Student: What surface does this nanobody cover on the copper-sensing transcriptional repressor CsoR? Here are the sequences.

Target: MNDEKKKAVQLLKTARGQIEGIIKMIEDERYCIDISNQLMAVTALIKKSNKHILEQHLHGCVKAAFENEADKEKKLEELNKVIAKLMGN

Starting binder: QVQLVESGGGLVQAGGSLRLSCAASGRLFSILFMGWFRQAPGKEREFVAVVYPQIGSIDYAHSVKGRFTISRDNAKNTVYLQMNSLKPEDTAVYYCAVNDKDRSGKLTVYWGQGTQVTVSS

Backbone model:
């Protein structure tokens, strides 16, 4: 597993722990704004994890497109798809 | 027709700096990436640096991280490569590349003709 994928996994593990804490906050009937703020923090971790996955793939597409001529057009189309996902869906 | 013109290459002592420029002329529609590649004699062309203008992401080859900086000028369709702490291993012909997506969705990669960078010890 490469370094970018390891970073994504670590962010997801952190998010998992925070989700467990948020569930307990809801069960304890904590203030809704506090719960919402924690949900937004988890969302940021998930988005950052997704960015690591997509940027790792993006870098690979550029390198592969110009190291193997047979794959060039396929890798350029994949690069286009990844950029679209990073701009938002 | 789109043409890419590199400039800024030359001979420099190890530890020195050079700034490469790549200016695109002609009509570009939607730039997916602008980047730099290099090829040393007897070696395969290798990736150096890239910027993805639409998402603001930048990437570098491991061998140049911390020494090279890619940047661009939106108004002029120009991409730059600031090369600091140059090593003899950086000696190569440096090529600019631009990936454009036209209005029909066709993807085209344009290449410059290259600029020689020579780093002497």

Tutor: A mostly helical face, where the target's hydrophobic Leu58, Val62, Phe66, Leu76, Leu79, Ile83, Leu86 and Met87 lie among polar residues such as Glu55, His59 and Asn80. All structures and binding effects here come from prediction, not from laboratory measurement. Numbering is sequential along each chain rather than by an antibody scheme. Each candidate changes the template, meaning the best binder so far, and is compared with it.

Student: Does changing phenylalanine 33 to tyrosine and tyrosine 52 to glycine do anything to binding at all?

Tutor: Yes, it greatly weakens predicted binding. In the template, Phe33 rests against the target's Phe66 and Leu79, and Tyr52 against its Leu58 and Val62. The candidate cannot be placed reliably. Adding a hydroxyl at one hydrophobic patch and removing a ring from another could each be costly.

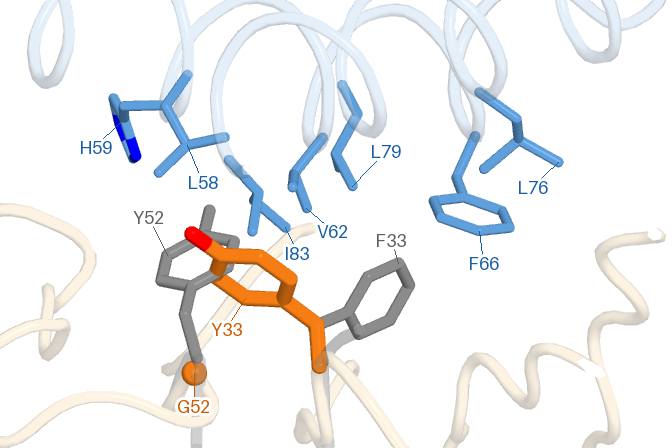
Phenylalanine 33 to tyrosine and tyrosine 52 to glycine, laid onto the template's pose near Leu58, Val62, Phe66 and Leu79, with old side chains gray, new ones orange and target residues blue. These views use one predicted model apiece and draw its polar contacts as dashes; the text goes by what most predictions agree on, which may be fewer bonds.

Student: Say whether leucine 32 to tyrosine raises binding.

Tutor: It doesn't; it lowers predicted binding. This CDR1 leucine nestles against the target's Leu79, Asn80 and Ile83. With tyrosine the pose becomes uncertain, perhaps because the long, rigid ring fits poorly there.

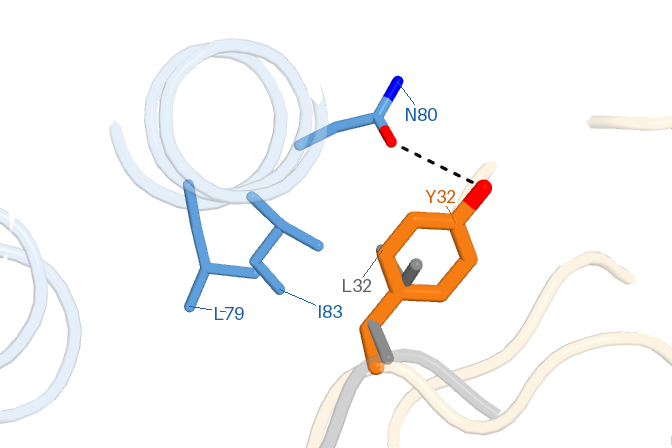
Leucine 32 to tyrosine, beside the target's Leu79, Asn80 and Ile83.

Student: If we change leucine 107 to tyrosine, do we lose affinity?

Tutor: No, predicted affinity is kept. In CDR3, the side chain trades the target's Leu76 and Glu77 for Asn80. Hydrogen bonds appear elsewhere, to its Glu67 and Asn80, while packing on its Val62 and Leu79 is reduced. Gains and losses seem to cancel, and the template stays.

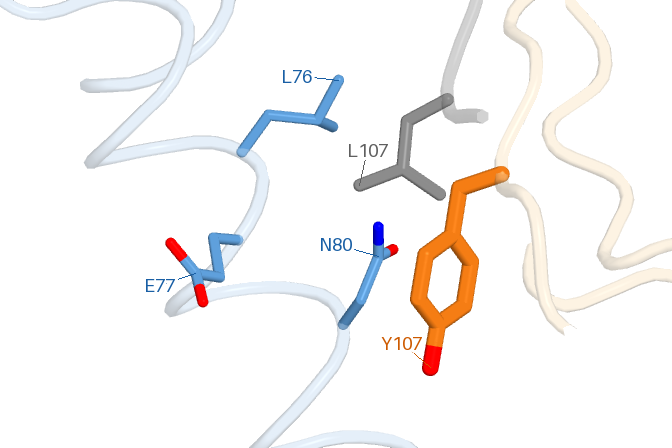
Leucine 107 to tyrosine, with the target's Leu76, Glu77 and Asn80.

Student: Do leucine 32 to aspartate and asparagine 99 to aspartate affect binding?

Tutor: Yes, the modelled binding falls sharply. Leu32 loses the hydrophobic side chain it sets against the target's Leu79 and Ile83, while Asn99, which only grazes its Leu76 and Leu79, gains a charge. No dependable pose emerges. Burying carboxylates among hydrocarbons is generally expensive, though either change could be responsible.

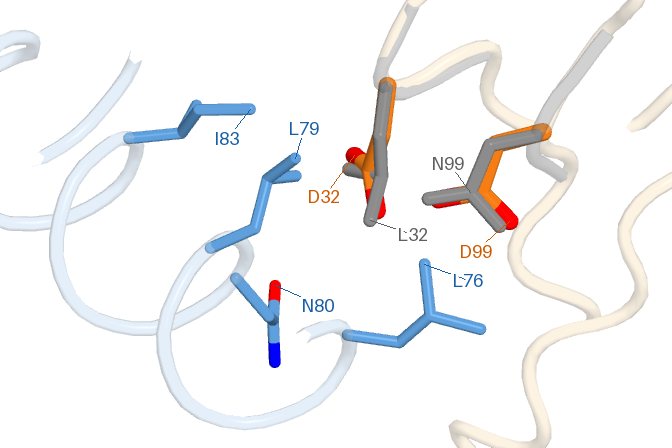
Leucine 32 and asparagine 99 to aspartate, laid onto the template's pose by Leu76, Leu79, Asn80 and Ile83.

Student: Tell me whether tyrosine 52 to serine raises binding.

Tutor: It doesn't; predicted binding is far lower, with no trustworthy pose. Serine keeps a hydroxyl but drops the CDR2 ring that covers the target's Leu58 and Val62. Since this change comes alone, it suggests that the ring matters.

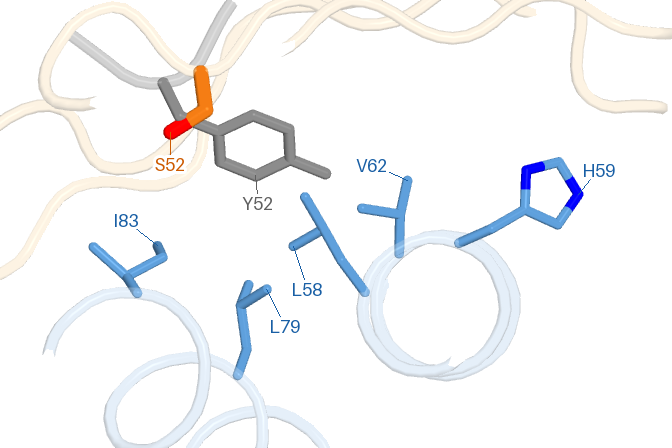
Tyrosine 52 to serine, near the target's Leu58, His59 and Val62.

Student: Do we lose affinity with glutamine 54 to tryptophan?

Tutor: Yes, predicted affinity falls. Gln54 in CDR2 lies against the target's Met87. Tryptophan could in principle pack well on methionine, but the pose is unresolved, so its bulk may be hard to accommodate.

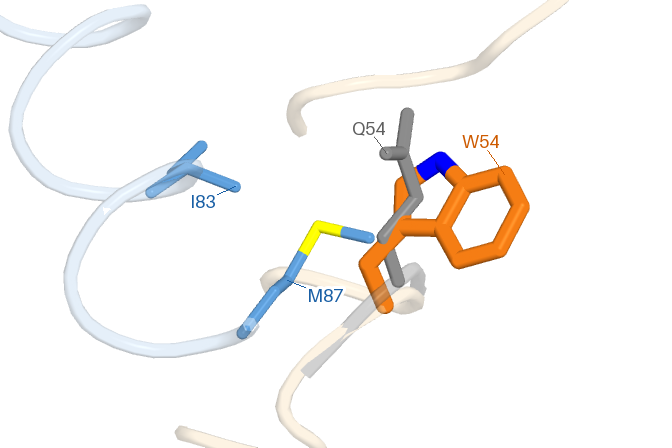
Glutamine 54 to tryptophan, beside the target's Ile83 and Met87.

Student: Does isoleucine 55 to glutamine do anything to binding?

Tutor: Yes, it is expected to weaken it greatly. The binder's Ile55, also in CDR2, meets the target's Leu86, and the candidate has no reliable placement. An amide probably gives up water there without finding a hydrogen-bond partner.

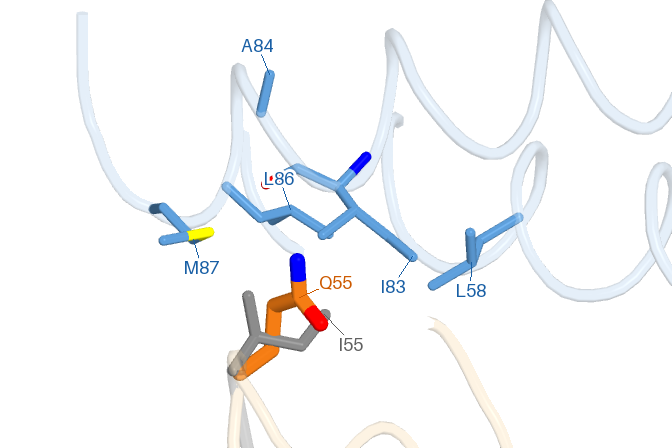
Isoleucine 55 to glutamine, laid onto the template's pose near Leu58, Ile83, Leu86 and Met87.

Student: Say whether serine 57 to isoleucine raises binding.

Tutor: It doesn't; computed binding is flat. This CDR2 serine hydrogen-bonds to the target's Glu55, whereas isoleucine simply leans on it. The binder's Ile55 gains the target's Ile83, and its Leu32 loses Leu79. That hydrogen bond appears replaceable, but the template stays.

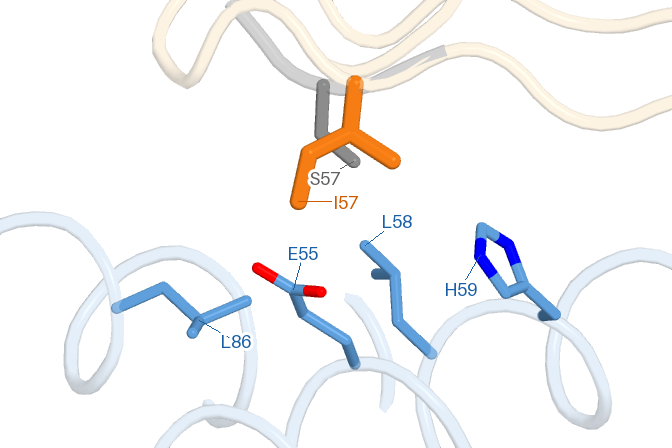
Serine 57 to isoleucine, with the target's Glu55, Leu58, His59 and Leu86.

Student: If we change phenylalanine 33 to leucine and lysine 101 to leucine, do we lose affinity?

Tutor: Yes, predicted affinity falls steeply. The pair removes a CDR1 ring from the target's Phe66 and Leu79, and a charged CDR3 side chain from its Asn80. Without a credible pose, contacts cannot tell us which change does the damage.

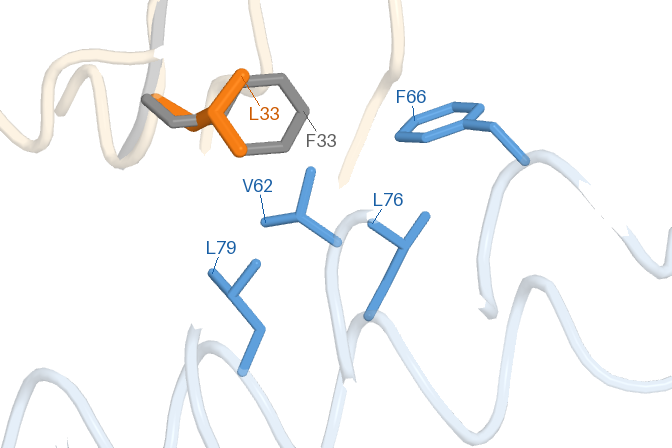
Phenylalanine 33 to leucine, laid onto the template's pose by Val62, Phe66, Leu76 and Leu79.

Student: Do serine 57 to tyrosine and lysine 101 to glutamine alter binding?

Tutor: Not really, the prediction is neutral. Tyr57 replaces the hydrogen bond with packing on the target's Glu55 and Leu58, while Gln101 only brushes its Asn80. The binder's Arg45 gains a salt bridge to the target's Glu69, but Leu32 slips off Leu79 and Ile83. Neither change is kept.

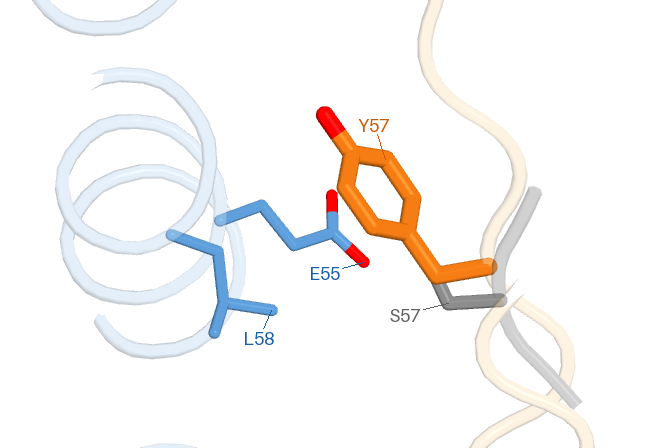
Serine 57 to tyrosine, next to the target's Glu55 and Leu58.

Student: Say whether isoleucine 55 to phenylalanine raises binding.

Tutor: It doesn't; the computed binding is lower and the pose uncertain. Phenylalanine is hydrophobic, like the isoleucine touching the target's Leu86, so size or shape is the likelier problem.

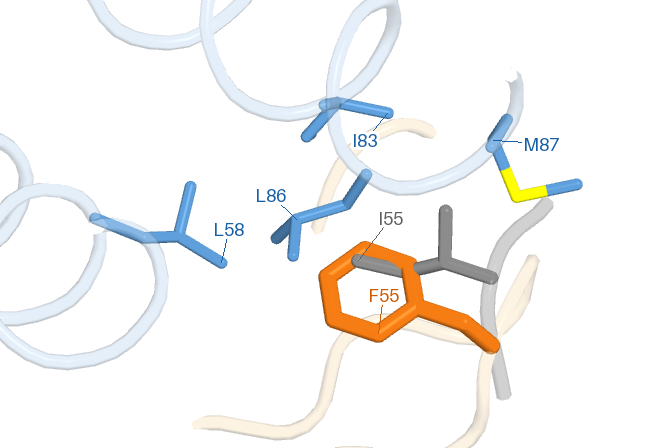
Isoleucine 55 to phenylalanine, among the target's Leu58, Ile83, Leu86 and Met87.

Student: With tyrosine 52 to phenylalanine and glutamine 54 to leucine, do we lose affinity?

Tutor: No, modelled affinity holds. Phe52 keeps the target's Leu58 and Val62 and adds His59 and Leu79; Leu54 keeps its Met87 and adds Ile83. The tyrosine hydroxyl looks dispensable in this pairing. Why the extra contacts bring no gain is unclear, and the template stays.

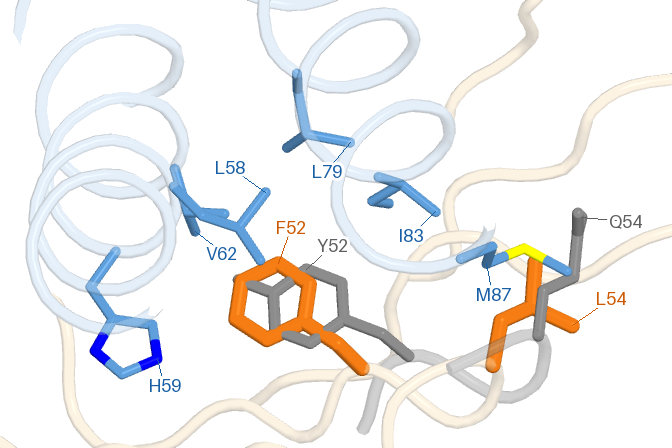
Tyrosine 52 to phenylalanine and glutamine 54 to leucine, with the target's Leu58, Val62, Ile83 and Met87.

Student: Does asparagine 99 to leucine do anything to binding at all?

Tutor: Yes, it strengthens predicted binding. Where asparagine hardly reaches the target's Leu76 and Leu79, leucine sits against both, probably burying hydrophobic surface that the amide suits poorly. The binder's Phe47 also gains a backbone hydrogen bond to the target's Glu67, and Leu107 reaches Asn80. This becomes the template.

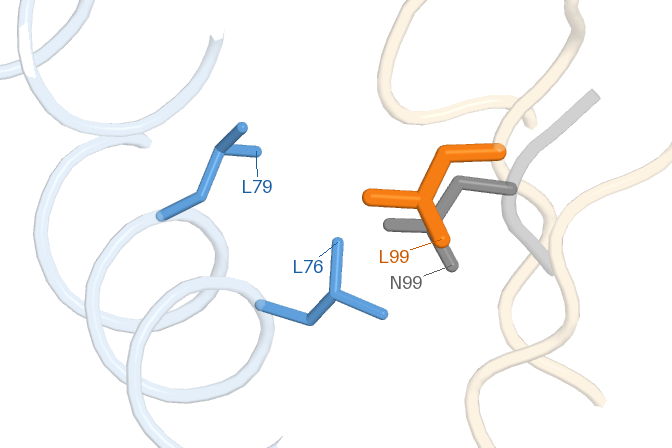
Asparagine 99 to leucine, beside the target's Leu76 and Leu79.

Student: Say whether phenylalanine 33 to glutamine with serine 57 to glycine raises binding.

Tutor: It doesn't; predicted binding drops a long way, and no convincing pose remains. Glutamine puts a polar group where a ring meets the target's Phe66, while glycine removes the hydrogen bond to its Glu55 and may loosen CDR2. Their effects cannot be separated.

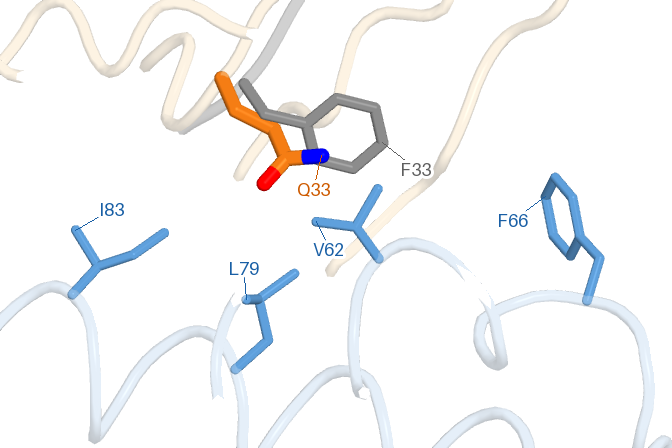
Phenylalanine 33 to glutamine, near the target's Val62, Phe66, Leu79 and Ile83.

Student: If we change leucine 99 to isoleucine and lysine 101 to proline, do we lose affinity?

Tutor: Yes, affinity is expected to fall. Ile99 keeps the target's Leu76 but exchanges Leu79 for Phe66. In this template Lys101 hydrogen-bonds to the target's Asn80; proline cannot donate that bond and makes no lasting contact. The backbone bond to its Glu67 goes too. Lost bonds or an altered CDR3 shape could explain the decline.

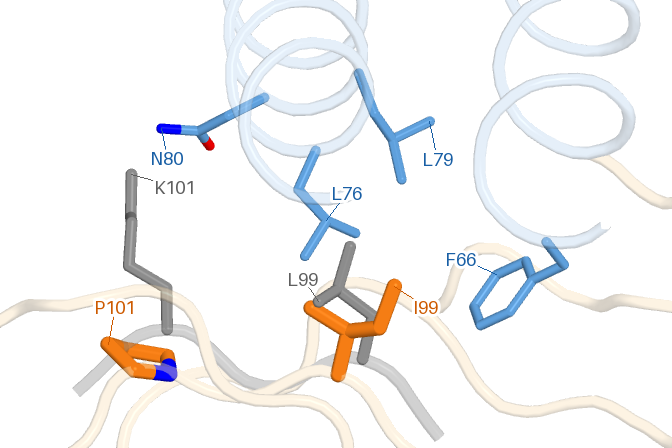
Leucine 99 to isoleucine and lysine 101 to proline, with the target's Phe66, Leu76, Leu79 and Asn80.

Student: Do isoleucine 55 to valine and serine 57 to tyrosine do anything to binding?

Tutor: Yes, they strengthen the modelled binding. Valine, though smaller, retains this template's contacts with the target's Leu86 and Met87. Tyr57 trades serine's hydrogen bond for packing on its Glu55 and Leu58, and the binder's Tyr52 shifts from Val62 to Ile83. Broader coverage may help, but neither change is isolated, and Tyr57 also appears in an earlier neutral pair. Both enter the template.

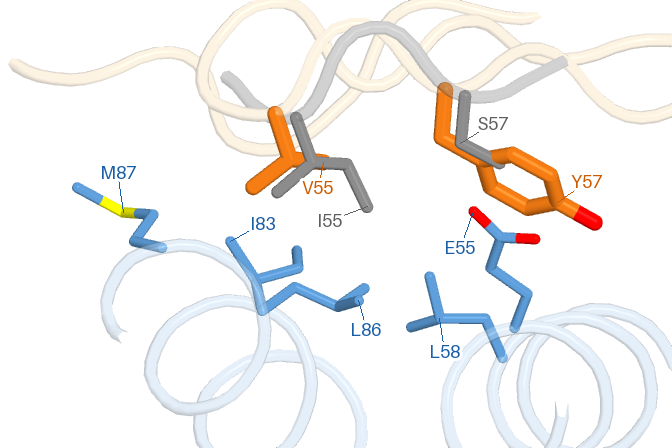
Isoleucine 55 to valine and serine 57 to tyrosine, with the target's Glu55, Leu58, Leu86 and Met87.

Student: Say whether phenylalanine 33 to leucine raises binding.

Tutor: It does, in the prediction. Here Phe33 touches only the target's Phe66, whereas leucine reaches both Phe66 and Leu79, and the binder's Ala97 joins in on Phe66. A smaller, branched side chain may settle better. The earlier loss with this change could therefore reflect the accompanying Leu101, the different template, or both. Leu33 is kept.

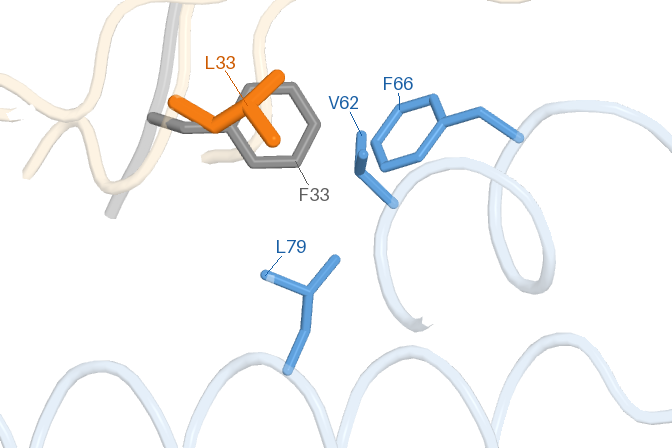
Phenylalanine 33 to leucine, beside the target's Val62, Phe66 and Leu79.

Student: Which design comes out best overall?

Tutor: That one, carrying Leu33, Val55, Tyr57 and Leu99. It is predicted to bind far better than the start, with a confidently modelled interface.

Final binder: QVQLVESGGGLVQAGGSLRLSCAASGRLFSILLMGWFRQAPGKEREFVAVVYPQVGYIDYAHSVKGRFTISRDNAKNTVYLQMNSLKPEDTAVYYCAVLDKDRSGKLTVYWGQGTQVTVSS

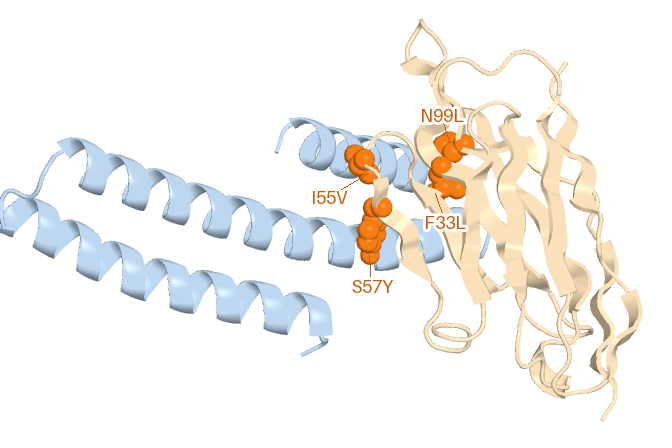
The whole final complex, with the target pale blue, the binder pale orange and side chains that differ from the start as orange spheres.

Student: So what does this target want from a binder?

Tutor: The predictions favor well-fitted hydrophobic side chains. Binder leucines at 32, 33 and 99 cover the target's Leu76, Leu79, Asn80, Ile83 and Phe66, with framework Phe37 and Trp111 also against Phe66. In CDR2, they favor an aromatic ring at 52 by the target's Leu58, and a compact aliphatic residue at 55 by its Leu86 and Met87, with valine there paired with Tyr57. Positions 57 and 107 tolerate some variety.

Polar contacts complete the modelled interface: binder Asp59 with target His59, Lys101 with Asn80, Arg45 with Glu69, and the Phe47 backbone with Glu67.

The predictions argue against large rings at binder positions 32, 54 and 55, a tiny residue at 52, and glutamine at 55. On the weaker evidence of paired changes, they also disfavor aspartate at 32 and 99, polar groups at 33, and leucine or proline at 101.